Client: The target is a DUF1799 domain-containing protein from Pseudomonas, and the binder is a nanobody. What does the site look like?

Target sequence: MTPTDLPEQTVEVWPDAWPAFRLFEALGTQWRQGSGRPTGLDYGVVPAVASMLGIDRHALAALFSDLRVMEAEALAAMAETAE

Starting nanobody: QVQLQESGGGLVQPGGSLRLSCAASGSLSSFLYVGWYRQDPGKGRELVALIFRRGHTVYAGSVKGRFTISRDNAKNTVYLEMSSLKPEDTAVYYCNAMRLSIGGGRTDFWGQGTQVTVSS

Predicted starting complex, target first:
Amino acid sequence: MTPTDLPEQTVEVWPDAWPAFRLFEALGTQWRQGSGRPTGLDYGVVPAVASMLGIDRHALAALFSDLRVMEAEALAAMAETAE
Amino acid sequence: QVQLQESGGGLVQPGGSLRLSCAASGSLSSFLYVGWYRQDPGKGRELVALIFRRGHTVYAGSVKGRFTISRDNAKNTVYLEMSSLKPEDTAVYYCNAMRLSIGGGRTDFWGQGTQVTVSS
Repeated sequence: MTPTDLPEQTVEVWPDAWPAFRLFEALGTQWRQGSGRPTGLDYGVVPAVASMLGIDRHALAALFSDLRVMEAEALAAMAETAE
Repeated sequence: QVQLQESGGGLVQPGGSLRLSCAASGSLSSFLYVGWYRQDPGKGRELVALIFRRGHTVYAGSVKGRFTISRDNAKNTVYLEMSSLKPEDTAVYYCNAMRLSIGGGRTDFWGQGTQVTVSS
């Protein structure tokens, strides 16, 4: 018996920034440093951290742009407190 | 020392609306984000909505389109407008604010929570 009519890719995907937020939160110790200031997240560790959170590789690609927005917000906030 | 005070919770019928408020004792501009989590008894807290300093918002999928987060910096207050409420929205709602320091260190502040009950 085949699951005849419902291929896996027909599941409706909600536009949801929650997985990007979980990843952003977990990366809180992975800021690259330059001249005593954060310059951005270390993207080299992102796949490993995502794996530890149970975020599969396909979901990671979909959330990348949201992660970059959160990174930019954080860098701006840290720059304003760096005095 | 930052204090967060929630208000606006209560009992409402399904399909109804509520507005939650979170008043901060300090400037909202000092936080990376402010927003709301909720918790059912015996479960962990789950994200509802956050608003970042520059206005970017994050919503849980279950509330997107029904809830709207906003802020009033002059009053140091963040709001959650909840509409089309469902029984599954019943929970204690907590205000959360997160501040980053230089070097990426973080401090989280939490309110005491406000009960929202949606029942027929």

Consultant: It is mostly helical, with hydrophobic target residues such as F21, F24, M70 and M78 alongside the acidic E25, E73 and E80. All structures and outcomes here are computed predictions, and none comes from an assay. Numbering is sequential along each chain, with no antibody scheme. Each variant is compared with the parent, meaning the best design so far.

Client: What does R106K in the binder's CDR3 do?

Consultant: Predicted affinity is essentially unchanged, so R106 stays. Lysine forms the same salt bridge with target E25, suggesting that either positive side chain serves.

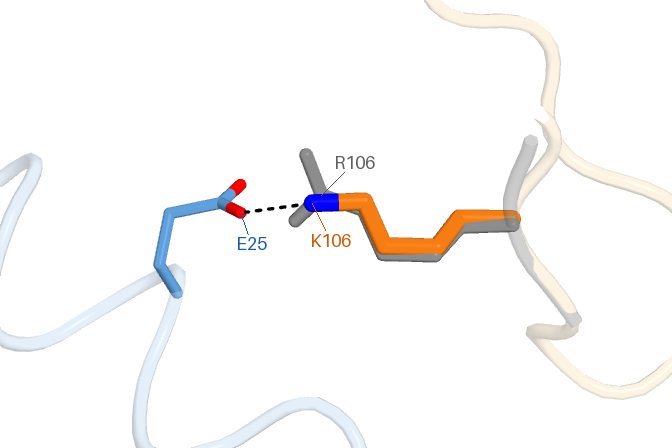
R106K beside target E25, with the old side chain gray, the new one orange and target residues blue. In every panel, a dashed line is a polar contact in that particular model; the text goes by what most predictions agree on, which may be fewer bonds.

Client: And S30K+L100I+S101D?

Consultant: This variant scores above the starting design and becomes the parent. In CDR1, K30 brushes target T81, where serine has no steady contact. In CDR3, I100 keeps leucine's packing on target M78 but loses A74, while D101, like serine, only grazes M78 and T81. These small differences do not explain the gain.

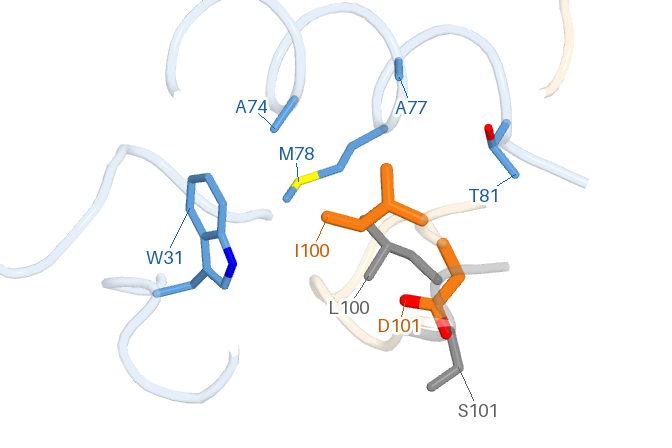
L100I and S101D with target W31, A74, A77, M78 and T81.

Client: How does L32F+G104R fare?

Consultant: It is expected to be a much weaker binder and is dropped. The parent's L32 in CDR1 sits against target F24, E73 and A74, while G104 in CDR3 skims the surface. The variant cannot be placed reliably. Either larger side chain might crowd the interface.

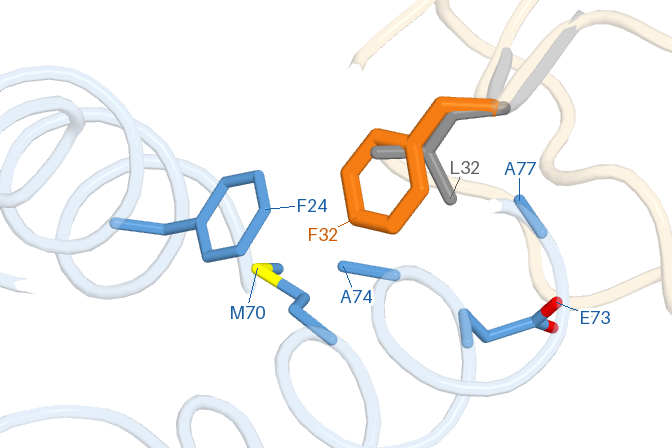
L32F laid onto the parent's pose, with target F24, M70, E73, A74 and A77.

Client: What about F52I alone, in CDR2?

Consultant: It is predicted to weaken binding, so F52 stays. The ring lies against target F21, M70 and E73, whereas isoleucine reaches only E73. The binder shifts, and although its R53 gains contacts, its R54 loses a backbone hydrogen bond to E73. The smaller, branched side chain probably underfills this hydrophobic patch.

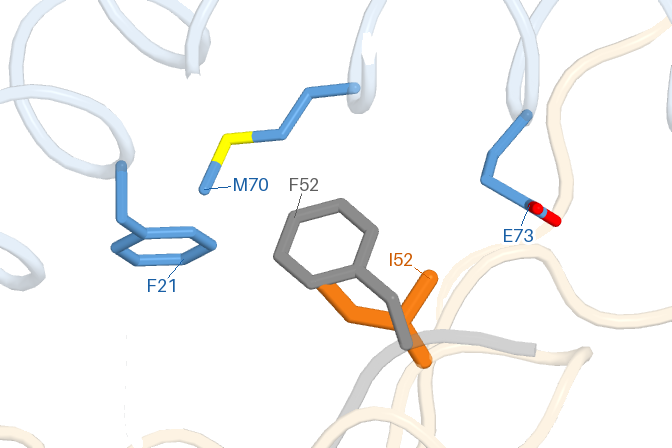
F52I with target F21, M70 and E73.

Client: What happens with L28I+G103F?

Consultant: Predicted affinity increases, and both substitutions carry forward. Position 28 in CDR1 has no steady target contact either way. In CDR3, glycine's glancing contacts with target Q33 and P38 become phenylalanine's with G36 and P38. Elsewhere, binder K64 gains packing on target D16, and binder I100 on A77, so the benefit may be indirect.

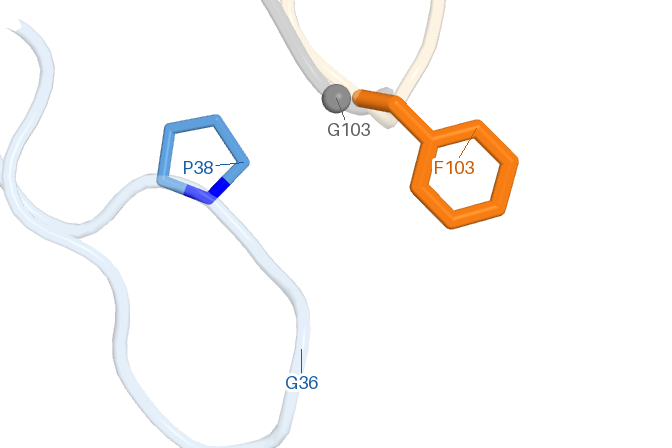
G103F with target G36 and P38.

Client: And R53Q+Y59G in CDR2?

Consultant: It scores about level with the parent, which stays. Q53 still rests on target A77, with a hydrogen bond to E80 replacing the salt bridge. Removing the Y59 ring costs a faint touch on target D16. Binder K64 loses its contacts while R54 gains a salt bridge with target E73, so the changes may cancel.

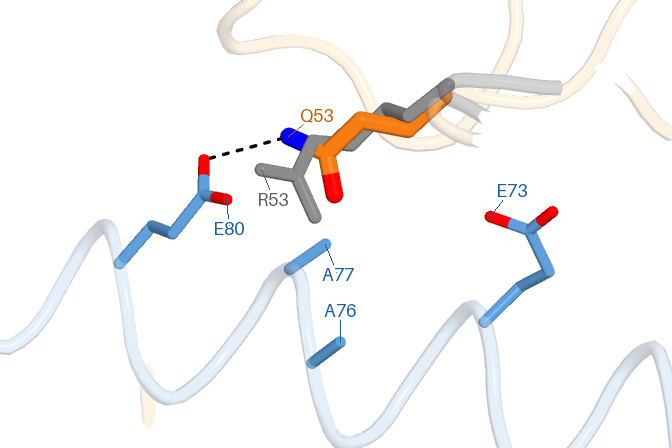
R53Q with target E73, A76, A77 and E80, the parent laid onto the variant's pose.

Client: What is predicted for K30Q+F52P?

Consultant: The pair is expected to hurt and is not kept. The parent's K30 forms a salt bridge with target E83 and its F52 covers F21, M70 and E73, but neither replacement holds a steady contact. The binder moves, and its Y33 loses a hydrogen bond to target E25. Losing the ring plausibly matters, as with F52I, though the lost charge may contribute.

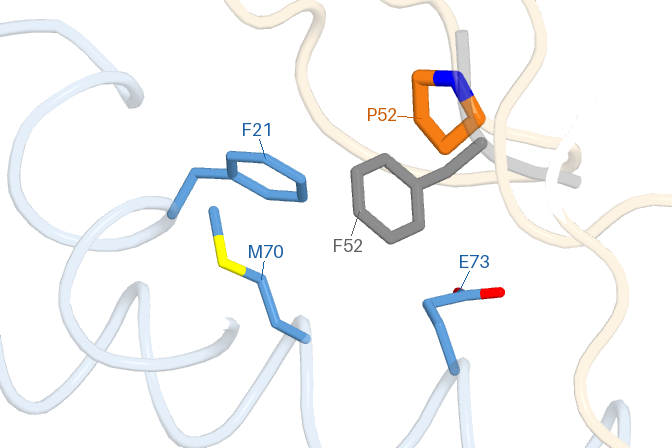
F52P with target F21, M70 and E73.

Client: How about R53I?

Consultant: It is predicted to strengthen binding and gives the new parent. Isoleucine gives up the salt bridge with target E80, keeps A77, and adds packing and a backbone hydrogen bond to E73. Binder K30 and R54 gain packing on target E80 and A76, while binder V58 and K64 lose contacts. A close fit against the helix appears to be worth more here than the charge pair.

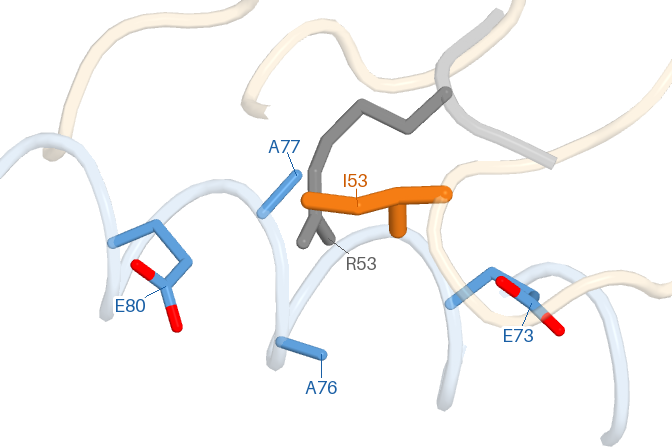
R53I with target E73, A76, A77 and E80.

Client: What does Y33F+F52Y do?

Consultant: Predicted affinity decreases, so neither is retained. In CDR1, F33 still meets target F21 but loses tyrosine's packing and hydrogen bond with E25. Y52 keeps target E73 but loses F21 and M70. One substitution removes a hydroxyl that has a partner and the other adds one at a largely nonpolar patch, so either could be responsible.

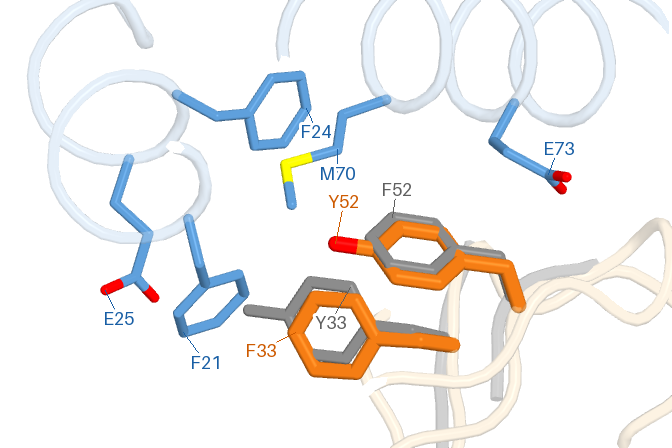
Y33F and F52Y with target F21, F24, E25, M70 and E73.

Client: And I53V+R54Q+D101S?

Consultant: This scores below the parent and is set aside. V53 keeps the backbone hydrogen bond to target E73 but no longer packs against E73 or A77. Q54 preserves arginine's contacts, and position 101 remains peripheral. Binder K30 and I100 also lose some packing. Valine may be too short, although this variant does not isolate it.

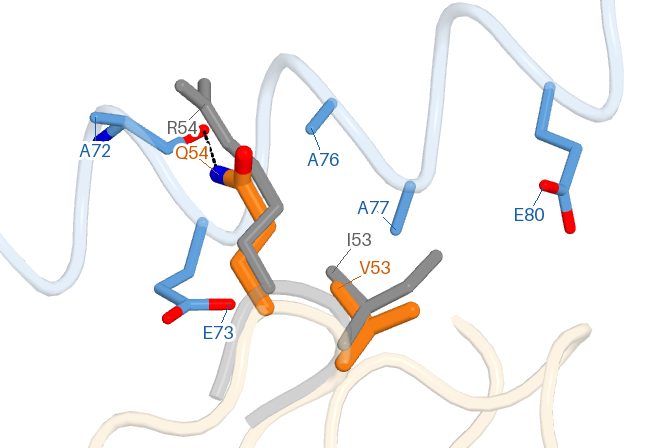
I53V and R54Q with target A72, E73, A76, A77 and E80.

Client: What about I100R+G104R?

Consultant: Little change in binding is expected, and the parent stands. R100 keeps target M78 and trades packing on A77 for a hydrogen bond to the backbone of G28. R104 loses glycine's fleeting contacts. Its being tolerated here points toward L32F as the trouble in L32F+G104R, though the backgrounds differ.

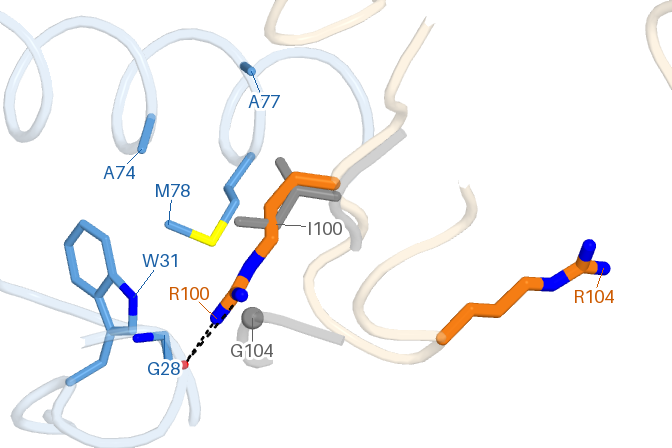
I100R and G104R with target G28, W31, A74, A77 and M78.

Client: And I100W?

Consultant: That is expected to hurt, so I100 remains. Tryptophan holds on to target M78 but loses A77, and the binder repositions. Since leucine, isoleucine and flexible arginine are all accommodated, the rigid double ring is probably too bulky.

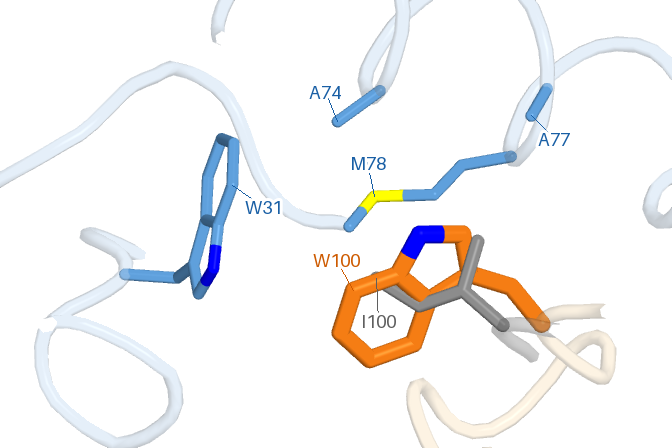
I100W with target W31, A74, A77 and M78.

Client: How does D101Y compare?

Consultant: It scores about the same and is not adopted. Tyrosine settles against target T81, which aspartate only brushes, and binder I102 and F103 gain packing on target P38 and Q33. Extra contact along this loop does not necessarily raise predicted affinity.

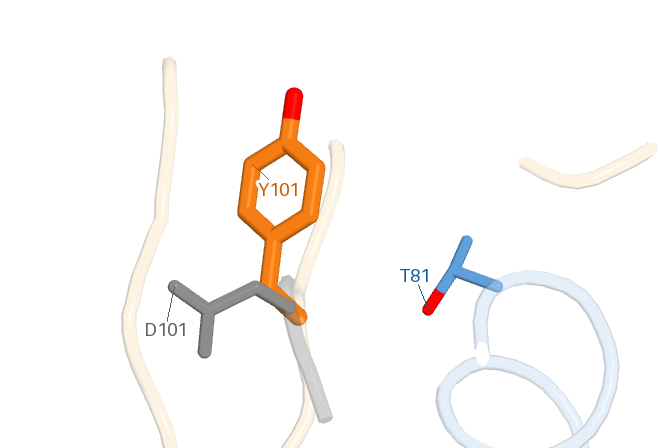
D101Y with target T81.

Client: What happens with K30R+F52H+Y59F?

Consultant: Predicted affinity decreases sharply, and the parent is kept. There, K30 rests on target E80, F52 spans its hydrophobic patch, and Y59 hardly reaches W18. The variant has no dependable pose, so its contacts are unknown. The smaller, more polar histidine is a likely cause, given the other substitutions at 52.

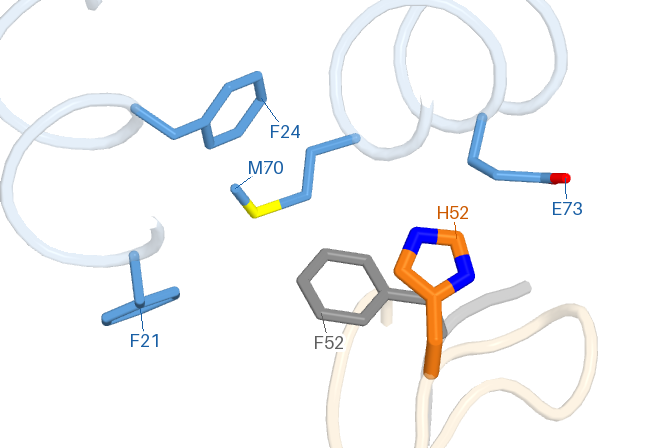
F52H with target F21, F24, M70 and E73.

Client: And F52R+I53K?

Consultant: It scores far below the parent and is discarded. Again, no trustworthy placement emerges. Two hydrophobic side chains that together cover target F21, M70, E73 and A77 become charged. The nearby target glutamates apparently cannot make up for putting charges where nonpolar packing is favored.

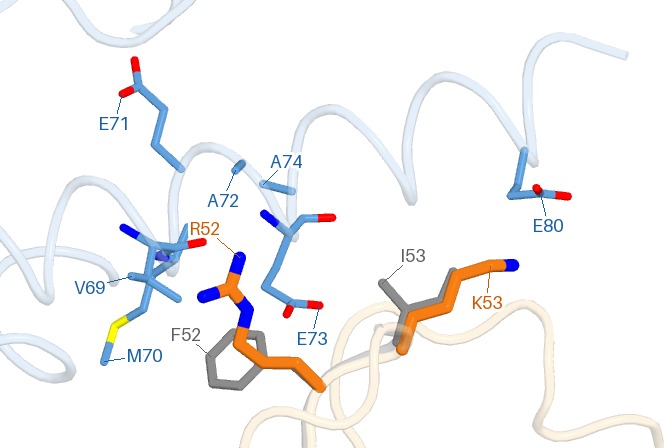
F52R and I53K laid onto the parent's pose, with target residues including M70, E73 and E80.

Client: What does D101R do?

Consultant: Predicted binding holds steady, so D101 stays. Arginine grazes target M78 and T81 just as aspartate does, while binder I102 and F103 gain some packing. Even a charge reversal is tolerated, which suggests that the target asks little of this position.

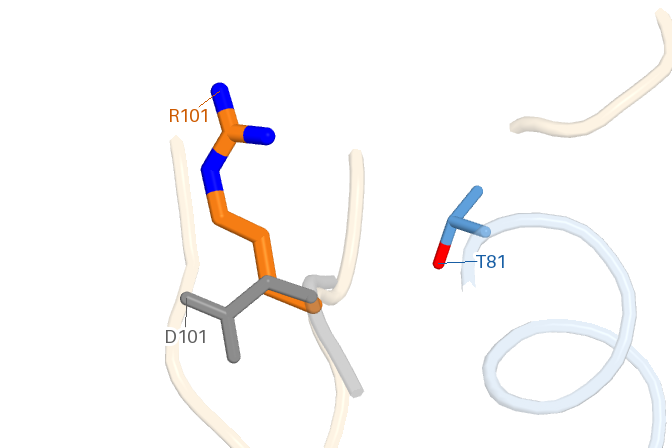
D101R with target T81.

Client: How about H56Y+V58I+I102A?

Consultant: This variant is expected to be a stronger binder and becomes the parent. In CDR2, Y56 keeps histidine's contacts with target V69 and E73, adding M70 and a hydrogen bond to D66. I58 packs against target A17 and F21, where valine makes only light contact. In CDR3, A102 keeps target A82 and adds a backbone hydrogen bond to T81. Binder K30 also gains a salt bridge with target E80. The longer CDR2 side chains plausibly fill the surface better, but the credit belongs to the set.

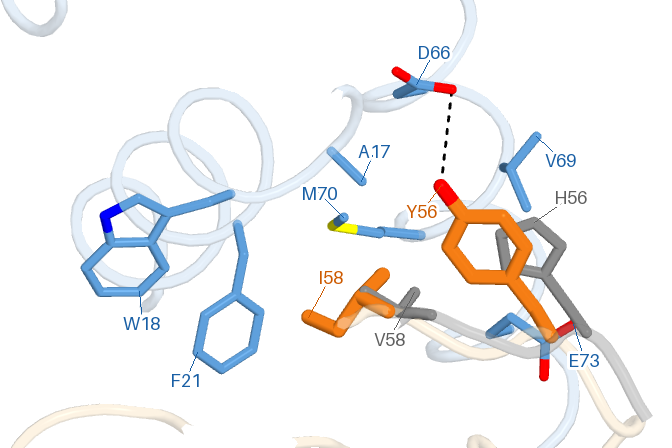
H56Y and V58I with target A17, W18, F21, D66, V69, M70 and E73.

Client: And L32F+I53L?

Consultant: It is predicted to weaken binding and is not carried forward. F32 meets the same target residues as leucine: F24, E73, A74 and A77. L53 keeps the backbone hydrogen bond and A77, but swaps packing on target E73 for A76. Binder K30 loses its salt bridge, and Y33 and R54 lose some packing. The altered shapes may unsettle their neighbors, though the two effects cannot be separated.

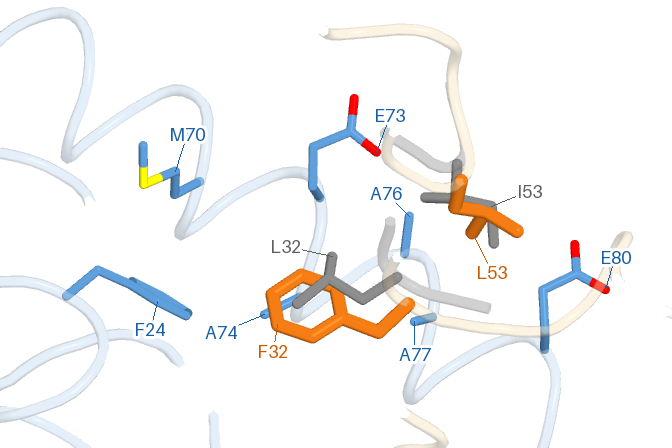
L32F and I53L with target F24, M70, E73, A74, A76, A77 and E80.

Client: Which design comes out best overall?

Consultant: The one carrying L28I+S30K+R53I+H56Y+V58I+L100I+S101D+I102A+G103F. It scores far above the starting nanobody, and its interface is modelled with confidence.

Final sequence: QVQLQESGGGLVQPGGSLRLSCAASGSISKFLYVGWYRQDPGKGRELVALIFIRGYTIYAGSVKGRFTISRDNAKNTVYLEMSSLKPEDTAVYYCNAMRIDAFGGRTDFWGQGTQVTVSS

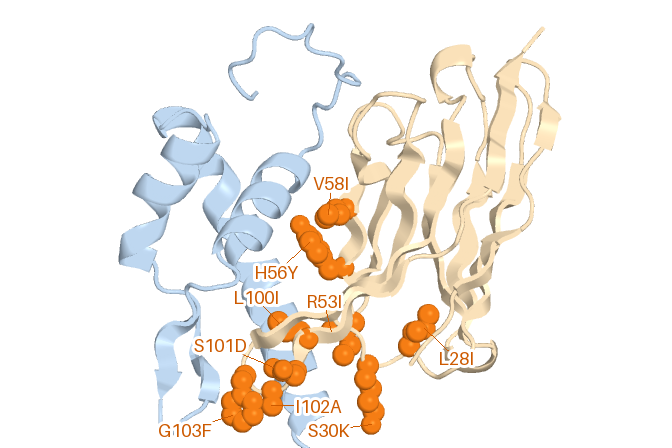
The final complex, with the target pale blue, the binder pale orange and side chains that differ from the start as orange spheres.

Client: So what does this target want from a binder?

Consultant: The predictions favor closely fitted hydrophobic side chains against its helices. The clearest case is binder F52 on target F21, M70 and E73, since every variant replacing it scores lower. Beside it, isoleucine is favored at 53, against target E73 and A77. Binder Y56 and I58 extend that surface, though they are supported only jointly with A102. Binder L32 covers target F24 and A74, and a medium-sized aliphatic residue at 100 suits M78.

Around this core, the favored design gives the target's acids polar partners: binder Y33 and a positive residue at 106 for E25, Y56 for D66, R54 for E73, and K30 for E80. Binder position 101 accepts either charge or an aromatic ring.

The predictions argue against smaller, more polar or charged residues at 52, and against tryptophan at 100. On evidence from combined substitutions only, they also disfavor phenylalanine at 32, removing the Y33 hydroxyl, and exchanging I53 for valine, leucine or lysine.